Recognition of an acylphosphatase by a nanobody

A helix lying beside a strand poses a mixed chemical problem. Its binding partner must cover nonpolar side chains while satisfying the charged groups and backbone amides around them, since a polar group stripped of water needs something in return. Here such a surface belongs to an acylphosphatase from a Candidatus Beckwithbacteria bacterium, and the partner is a nanobody.

Target sequence: MKKHLNITITGRVQGVGFRFFVKSLATKFNLSGFVKNQINGSVYLEIEGDTPNIEEFLVKIKQGPRNAKVQDFKIEEVKIKNFASFEILR

Starting nanobody: EVQLVESGGGLVQAGGSLRLSCAASGSLSGIILMGWYRQAPGKQRVVVASISSGGYTGYSNSVKGRFTISRDNAKNTVYLQMNSLKPEDTAVYYCWLQLLDSSLYWGQGTQVTVSS

A model of the two together, with the target as the first chain:
Amino acid sequence: MKKHLNITITGRVQGVGFRFFVKSLATKFNLSGFVKNQINGSVYLEIEGDTPNIEEFLVKIKQGPRNAKVQDFKIEEVKIKNFASFEILR
Amino acid sequence: EVQLVESGGGLVQAGGSLRLSCAASGSLSGIILMGWYRQAPGKQRVVVASISSGGYTGYSNSVKGRFTISRDNAKNTVYLQMNSLKPEDTAVYYCWLQLLDSSLYWGQGTQVTVSS
């Protein structure tokens, strides 16, 4: 079953390669959407794809890349938007 | 109203084992992830292990191969089996739970002390 999640990640998550890490995993798990840094220091992403792929993605994103310290997730499910690809946004 | 109750911490010698448990109760619909953080003295909390509702697991590199996370869905309980313990594993271990449309819920923590 296909889902769409909006995710806000807080902690030491900017300036540590996090957006590239997210895009790499999203591509690996056939997820579409986007990721961006937010002004308040958080990372925001939206992902769409099959539930099993999203679950694998989430456990890996929770770790983060080597220099990141993920402290909190906020996750919201919303309606499918049918993104065509996964992109890094500014 | 979510309550997380941790147990299983204690003092153990290096090379030993401990099993942590965390029972969740309250308004639990929409569980996405459960897991464990730890906080060593003078350091920030770091992720140790996580498990999804479908059973996918993730581990920090420092514990991979030594620690195993598991869950009992009927009891809403998550476990952390910690083998081959080292002094650097000494920390307060926090159970956490992620619900949909919410921030994380945290337990009170359980102390694990590994002596050399």

Residues are numbered sequentially along each chain, not by an antibody convention. The target's helix presents Glu55, Leu58, Val59, Lys62 and Gln63, and its strand runs from Gln71 to Glu77. All structures are computed, and the effect of each mutation is inferred from the predicted interface rather than measured. Each candidate is a mutant of the working design, the best nanobody so far, and is compared with it.

Candidate 1. The mutation Q98G removes a CDR3 side chain that rests against the target's Phe73 and Ile75. Under Q98G, predicted affinity falls steeply, and no reliable bound structure emerges. Glutamine is polar at its tip, but its methylene groups can cover nonpolar surface. Glycine probably leaves that surface bare and loosens the loop as well. The starting nanobody remains the working design.

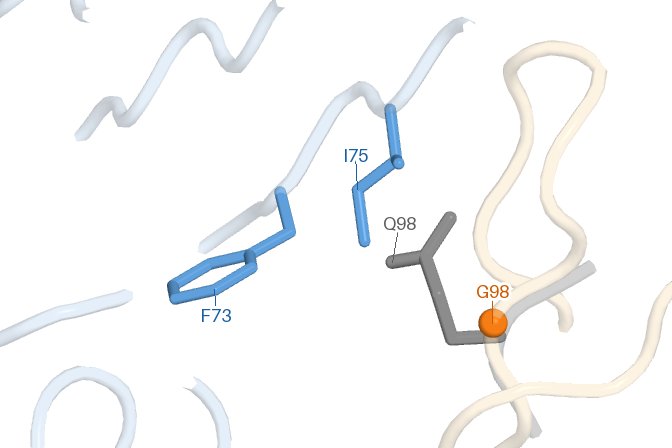
Q98G is shown beside Phe73 and Ile75, with the old side chain in gray, the new residue in orange and target residues in blue. In every panel, a dashed line is a polar contact in that particular model; a bond that most other predictions lack is treated as absent in the text.

Candidate 2. L104F replaces a CDR3 leucine that lies against the target's Asp72. The predicted outcome for binding is an improvement. The phenylalanine only grazes the target's Lys62, while the binder's Leu33 gains contact with that lysine and its Arg45 loses a backbone hydrogen bond to Gln71. These contacts do not clearly explain the gain, which may reflect a small shift of the whole interface. L104F enters the working design.

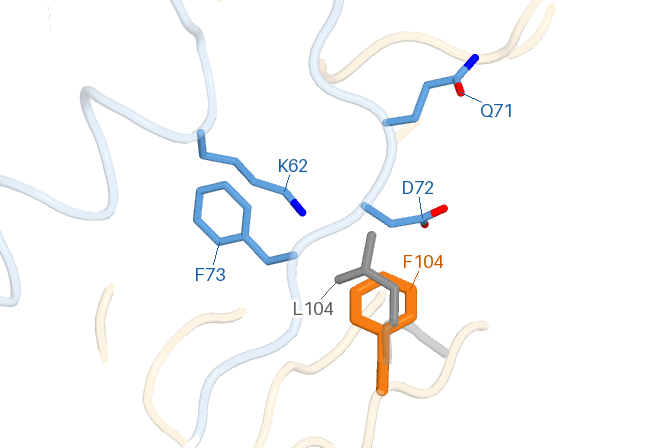
L104F is shown with the target's Lys62, Gln71, Asp72 and Phe73.

Candidate 3. T57M alters a CDR2 threonine that only brushes the target's Val59. The prediction is of no real difference in binding. Methionine makes the same glancing contact, so its longer nonpolar chain apparently finds nothing more to cover. The working design keeps Thr57.

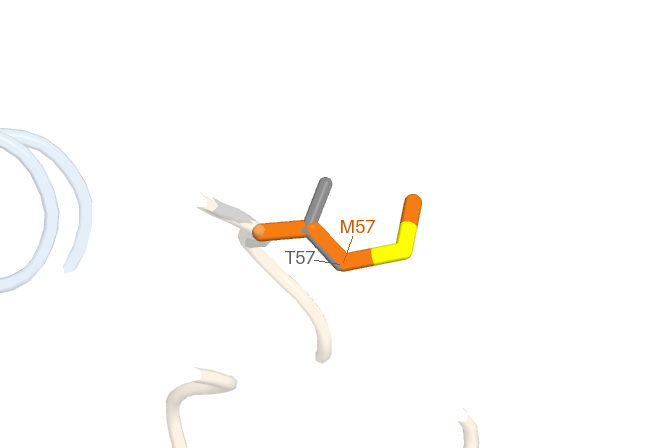
T57M is shown with no target residue close enough to be drawn.

Candidate 4. G54S adds a side chain to a CDR2 residue whose backbone is hydrogen-bonded to the target's Glu55. Against the working design, this variant wins on predicted affinity. Serine keeps the backbone bond and adds another through its hydroxyl. A carboxylate can accept hydrogen bonds from several directions, and the extra donor probably helps replace the water that Glu55 loses on binding. G54S is carried forward.

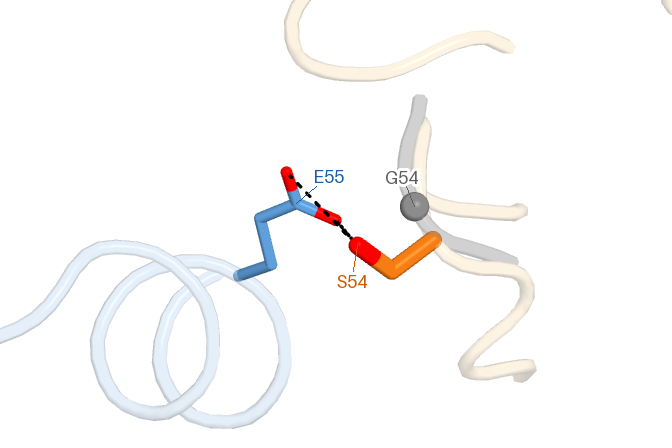
G54S is shown with the target's Glu55.

Candidate 5. Y56K exchanges a CDR2 tyrosine that lies across the target's Pro52, Glu55 and Glu56. Carrying Y56K, the binder is predicted to interact far more weakly than the working design. The model finds no dependable way to place it. A positive charge might seem suited to the glutamates, but a flexible lysine probably cannot replace the broad face of a ring against proline and the nonpolar stems of those acids. Tyr56 stays.

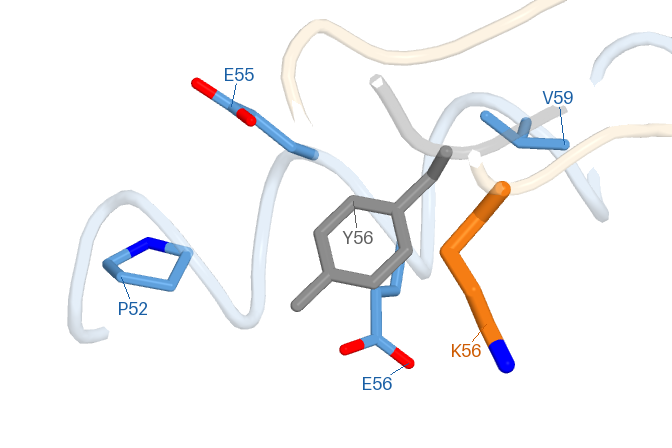
Y56K is shown with the target's Pro52, Glu55, Glu56 and Val59.

Candidate 6. F104S replaces the CDR3 phenylalanine, which has no steady contact with the target in the working design. Introduced into this binder, it is a large improvement for predicted binding. Serine hydrogen-bonds to the target's Asp72. In the framework, Tyr37 gains contact with Lys62 and a bond to the Val70 backbone, and Val47 moves from Lys62 to Gln63, although Arg45 loses a salt bridge to Asp72 and Leu33 leaves Lys62. A small residue probably lets the binder settle against the strand, but this candidate cannot separate size from the hydroxyl's contribution. Ser104 joins the working design.

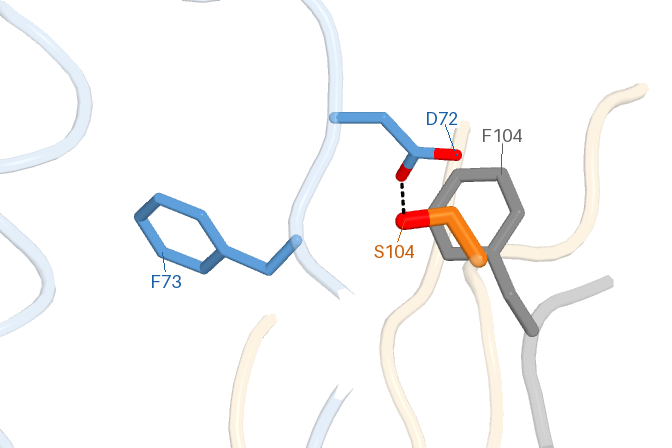
F104S is shown with the target's Asp72 and Phe73.

Candidate 7. S50D places an acid in CDR2, where serine lightly touches the target's Val59, Lys62 and Gln63. Under S50D, predicted affinity goes down. Aspartate presses against Val59 and Lys62 and hydrogen-bonds to Gln63, while the binder's Ile32 shifts from Glu55 and Leu58 to Ile75. No salt bridge to the lysine appears, so the cost of partly burying a charge may go unpaid. Ser50 is retained.

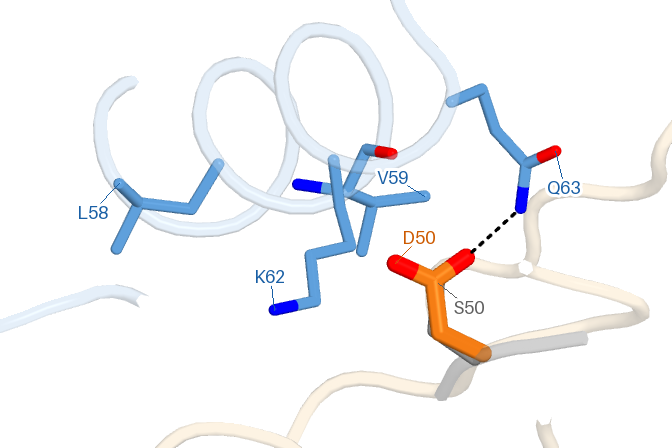
S50D is shown with the target's Leu58, Val59, Lys62 and Gln63.

Candidate 8. S102V changes a CDR3 serine whose backbone is hydrogen-bonded to the backbone of the target's Ile75. The predicted result is a decline in binding. Valine only skims Ile75 and the bond is gone, while the binder's Ile32 loses its hold on the helix. Although the lost bond belongs to the main chain, a bulkier side chain can plausibly prevent the close approach it requires. The mutation is dropped.

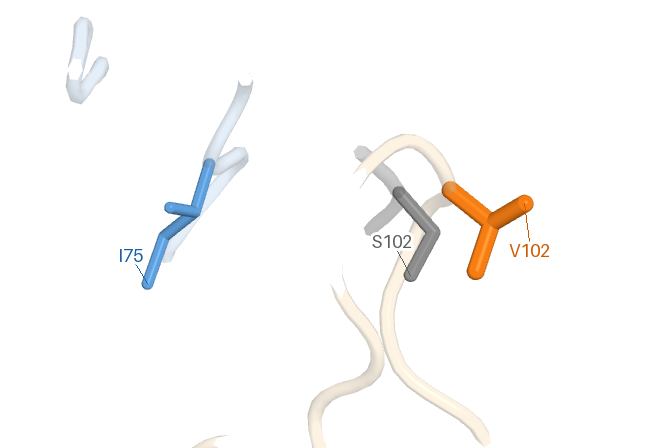
S102V is shown with the target's Ile75.

Candidate 9. S54I replaces the CDR2 serine that bonds to the target's Glu55 through both backbone and hydroxyl. The predicted verdict is much worse binding, with no trustworthy arrangement of the complex. Isoleucine has no side-chain donor, but neither does the original glycine, which supports a modelled complex. The added harm probably comes from branched, nonpolar bulk crowding the carboxylate or straining the loop. Ser54 stays.

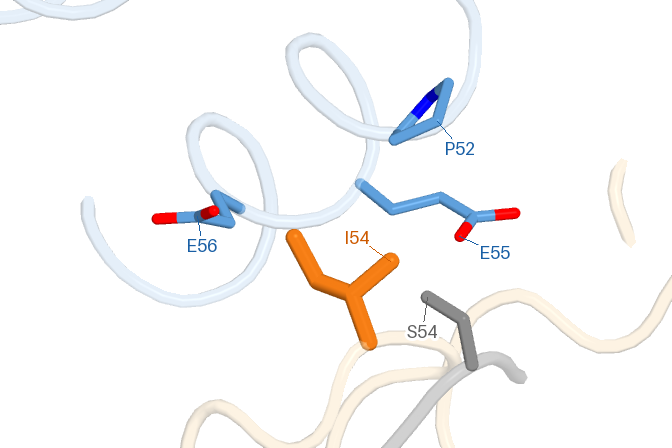
S54I is shown with the target's Pro52, Glu55 and Glu56.

Candidate 10. Y56F removes the hydroxyl from the CDR2 ring that covers the target's Pro52, Glu55 and Glu56. Against the working design, the variant roughly ties on predicted affinity. Phenylalanine covers the same residues. Taken with the lysine result, this suggests that the ring does the work and the hydroxyl adds little. The working design keeps its tyrosine.

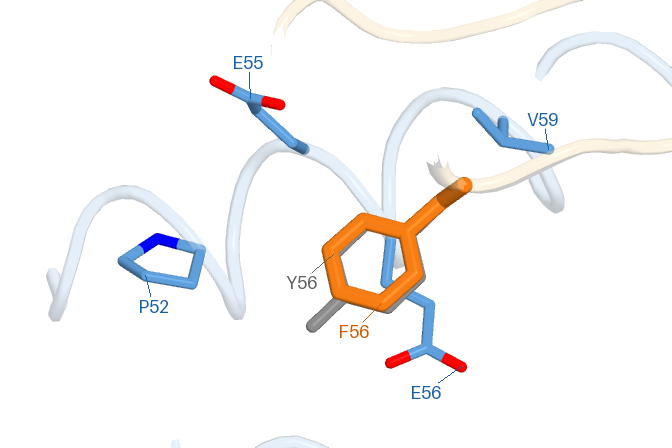
Y56F is shown with the target's Pro52, Glu55, Glu56 and Val59.

Candidate 11. S102Y puts an aromatic side chain where the CDR3 backbone pairs with the target's Ile75. Carrying it, the binder is expected to form a far weaker interaction than the working design, and no convincing complex is obtained. With valine unfavorable and the larger tyrosine more so, the likely reason is a lack of room beside the strand. Ser102 is kept.

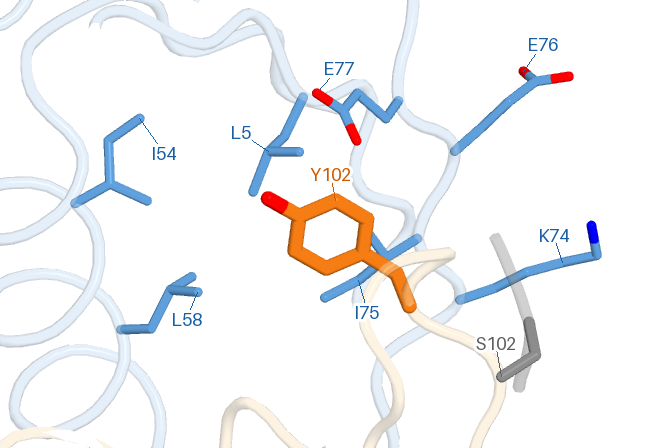
S102Y is laid onto the earlier design's pose, with target residues including Leu5, Ile54, Leu58 and Ile75.

Candidate 12. S104A removes the CDR3 hydroxyl that bonds to the target's Asp72. In this binder, it is a neutral change for predicted binding. Alanine bonds to Asp72 through its backbone, although the binder's Tyr37 loses its bond to the Gln71 backbone. The hydroxyl thus seems dispensable, and serine's advantage over phenylalanine probably lies mainly in its size. The working design is unchanged.

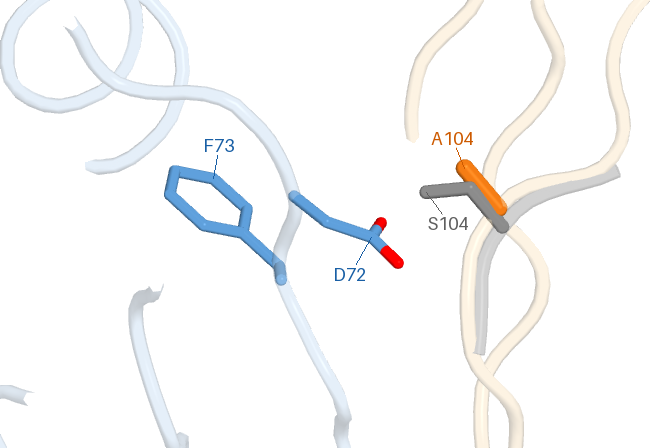
S104A is shown with the target's Asp72 and Phe73.

Candidate 13. S104D substitutes a carboxylate for the same serine, the hydrogen-bond partner of the target's Asp72. Under S104D, predicted affinity drops sharply. Aspartate forms a salt bridge with the target's Lys74, and the binder's Leu100 pairs with the Glu77 backbone. However, the bonds from the binder's Tyr37 to Val70, Arg45 to Gln71 and Asp101 to Ile75 disappear. Repulsion from Asp72 and attraction to Lys74 may pull the loop out of alignment, at a cost that the salt bridge cannot repay. Ser104 remains.

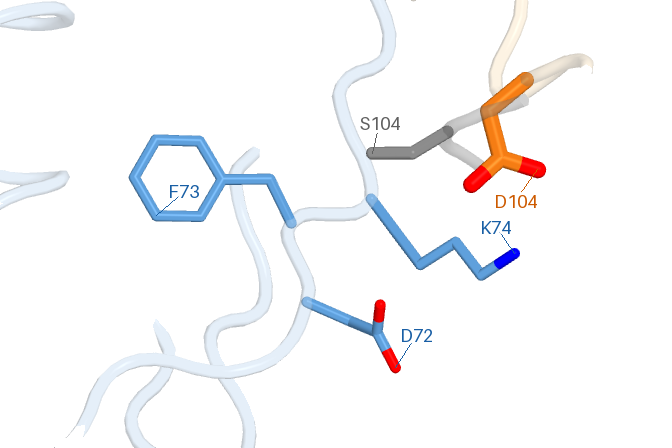
S104D is shown with the target's Asp72, Phe73 and Lys74.

Candidate 14. S52V replaces a CDR2 serine that lies against the target's Glu55 and hydrogen-bonds to it. The computed outcome for binding is a severe decline. Valine still touches Glu55 but cannot bond through its side chain, and the binder's Ile32 and Leu33 lose contact with Glu55 and Leu58, respectively. Covering a carboxylate with methyl groups in place of a donor is probably costly. The mutation is not adopted.

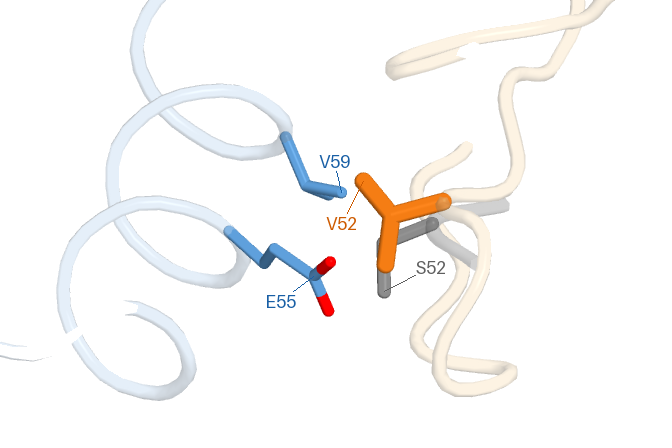
S52V is shown with the target's Glu55 and Val59.

Candidate 15. Y59N shortens a CDR2 residue that has only marginal contact with the target's Gln63. The prediction is for worse binding. Asparagine makes the same marginal contact, and the binder's Asp101 even loses its close approach to the like-charged Glu77. The contacts do not account for the decline, though tyrosine may support the nanobody's own structure. Tyr59 stays.

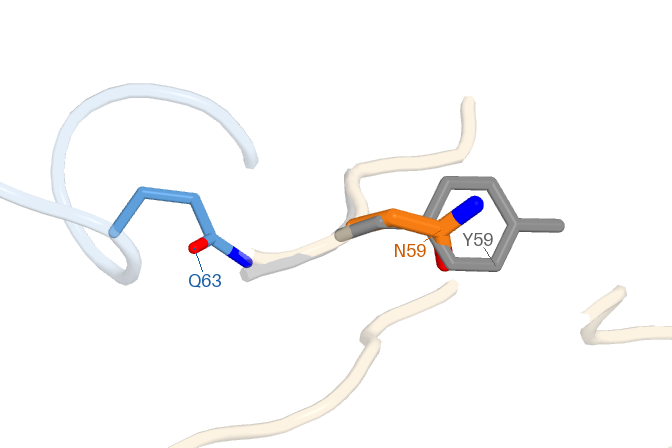
Y59N is shown with the target's Gln63.

Candidate 16. S103M lengthens a CDR3 residue that brushes the target's Asp72, Phe73 and Lys74. Against the working design, the variant is about level on predicted affinity. Methionine lies along Lys74, but contact with a flexible surface side chain probably contributes little. Unlike its neighbors in the loop, this position seems to have room to spare. Ser103 is retained.

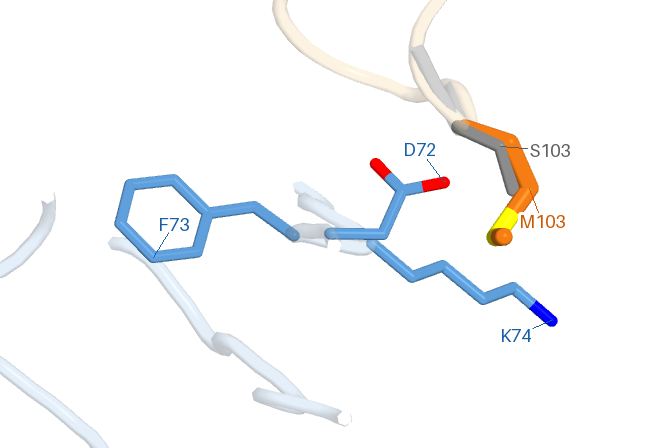
S103M is shown with the target's Asp72, Phe73 and Lys74.

Candidate 17. S104H installs an imidazole ring in place of the CDR3 serine bonded to the target's Asp72. Carrying S104H, the binder has a predicted interaction much weaker than that of the working design. Histidine only grazes Asp72 and Phe73. The bonds to Val70, Gln71 and Ile75 that aspartate disrupts are lost again, and the binder's Leu100 again pairs with Glu77. Such similar rearrangements from unlike side chains suggest that exceeding the available space matters, whatever the charge. The serine is kept.

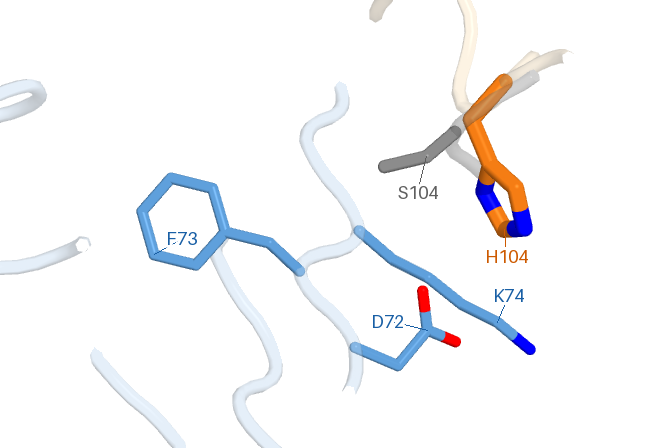
S104H is shown with the target's Asp72, Phe73 and Lys74.

Candidate 18. D101L replaces a CDR3 aspartate that pairs with the backbone of the target's Ile75 and bonds to the backbone of Glu77, close to that residue's negative charge. Introduced into this binder, it is a setback for predicted binding. Leucine rests against the target's Glu76 and makes neither bond. Those bonds are apparently worth more than relief from the repulsion. Asp101 stays.

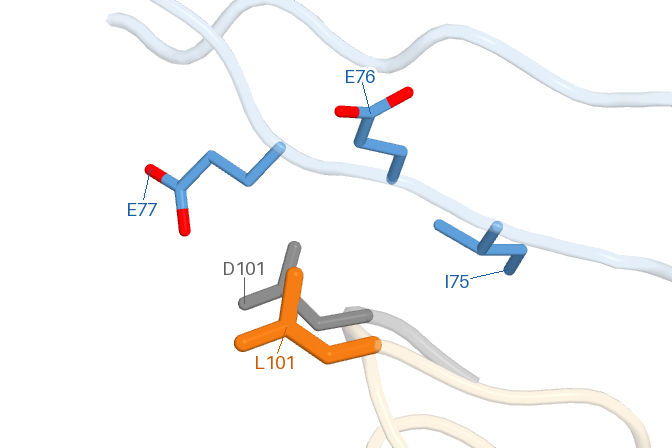
D101L is shown with the target's Ile75, Glu76 and Glu77.

Candidate 19. G58F adds a ring to a CDR2 glycine that lies just within reach of the target's Val59 and Gln63. Under G58F, predicted affinity goes down greatly. Phenylalanine makes fuller contact with both residues, but the binder's Ile32 leaves Glu55 and Leu58 for Ile75, and its Tyr37 loses the bond to the Gln71 backbone. The ring probably acts as a wedge, gaining local contact while displacing the wider interface. Gly58 is retained.

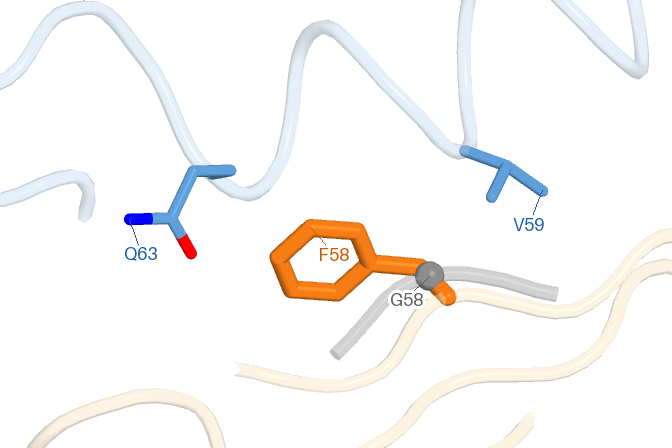
G58F is shown with the target's Val59 and Gln63.

The best design overall is candidate 6, which differs from the start by G54S and L104S, the latter reached by way of phenylalanine. Its predicted binding is far better than that of the starting nanobody, and its interface is modelled with confidence.

Final nanobody: EVQLVESGGGLVQAGGSLRLSCAASGSLSGIILMGWYRQAPGKQRVVVASISSSGYTGYSNSVKGRFTISRDNAKNTVYLQMNSLKPEDTAVYYCWLQLLDSSSYWGQGTQVTVSS

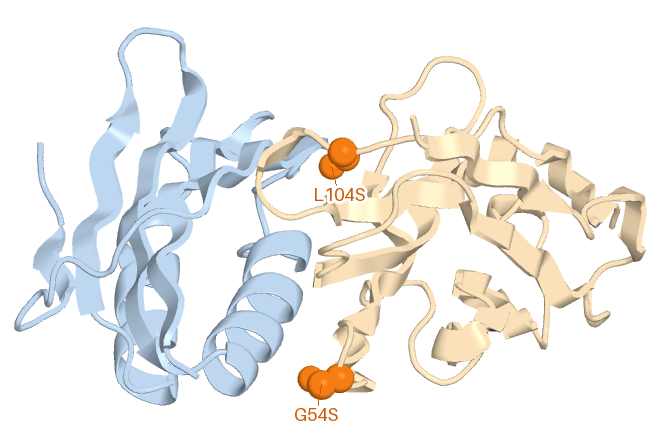
The final complex is shown with the target in pale blue, the binder in pale orange and the side chains that differ from the start as orange spheres.

Along the target's helix, the predictions favor small hydrogen-bond donors around Glu55, supplied by the binder's Ser52, Ser53 and Ser54, and an aromatic ring at binder position 56 over Pro52 and the glutamates. The target's Leu58, Phe73 and Ile75 are covered by Ile32, Leu33 and Gln98, while its Lys62 meets Tyr37 and Trp96. Of these last five binder residues only Gln98 is tested, so the others' roles rest on modelled contacts alone.

Along the strand, the predictions favor backbone pairing with the target's Ile75 through Asp101 and Ser102, and a small, uncharged serine or alanine at binder position 104 beside Asp72. Positions 57 and 103 accept methionine without benefit, and Tyr59 is preferred to asparagine. The changes to avoid are branched nonpolar groups at 52 and 54, bulk at 58, 102 and 104, an acid at 50 or 104, and loss of the ring at 56, the glutamine at 98 or the aspartate at 101. In these models, a new contact is seldom worth having if it displaces the contacts around it.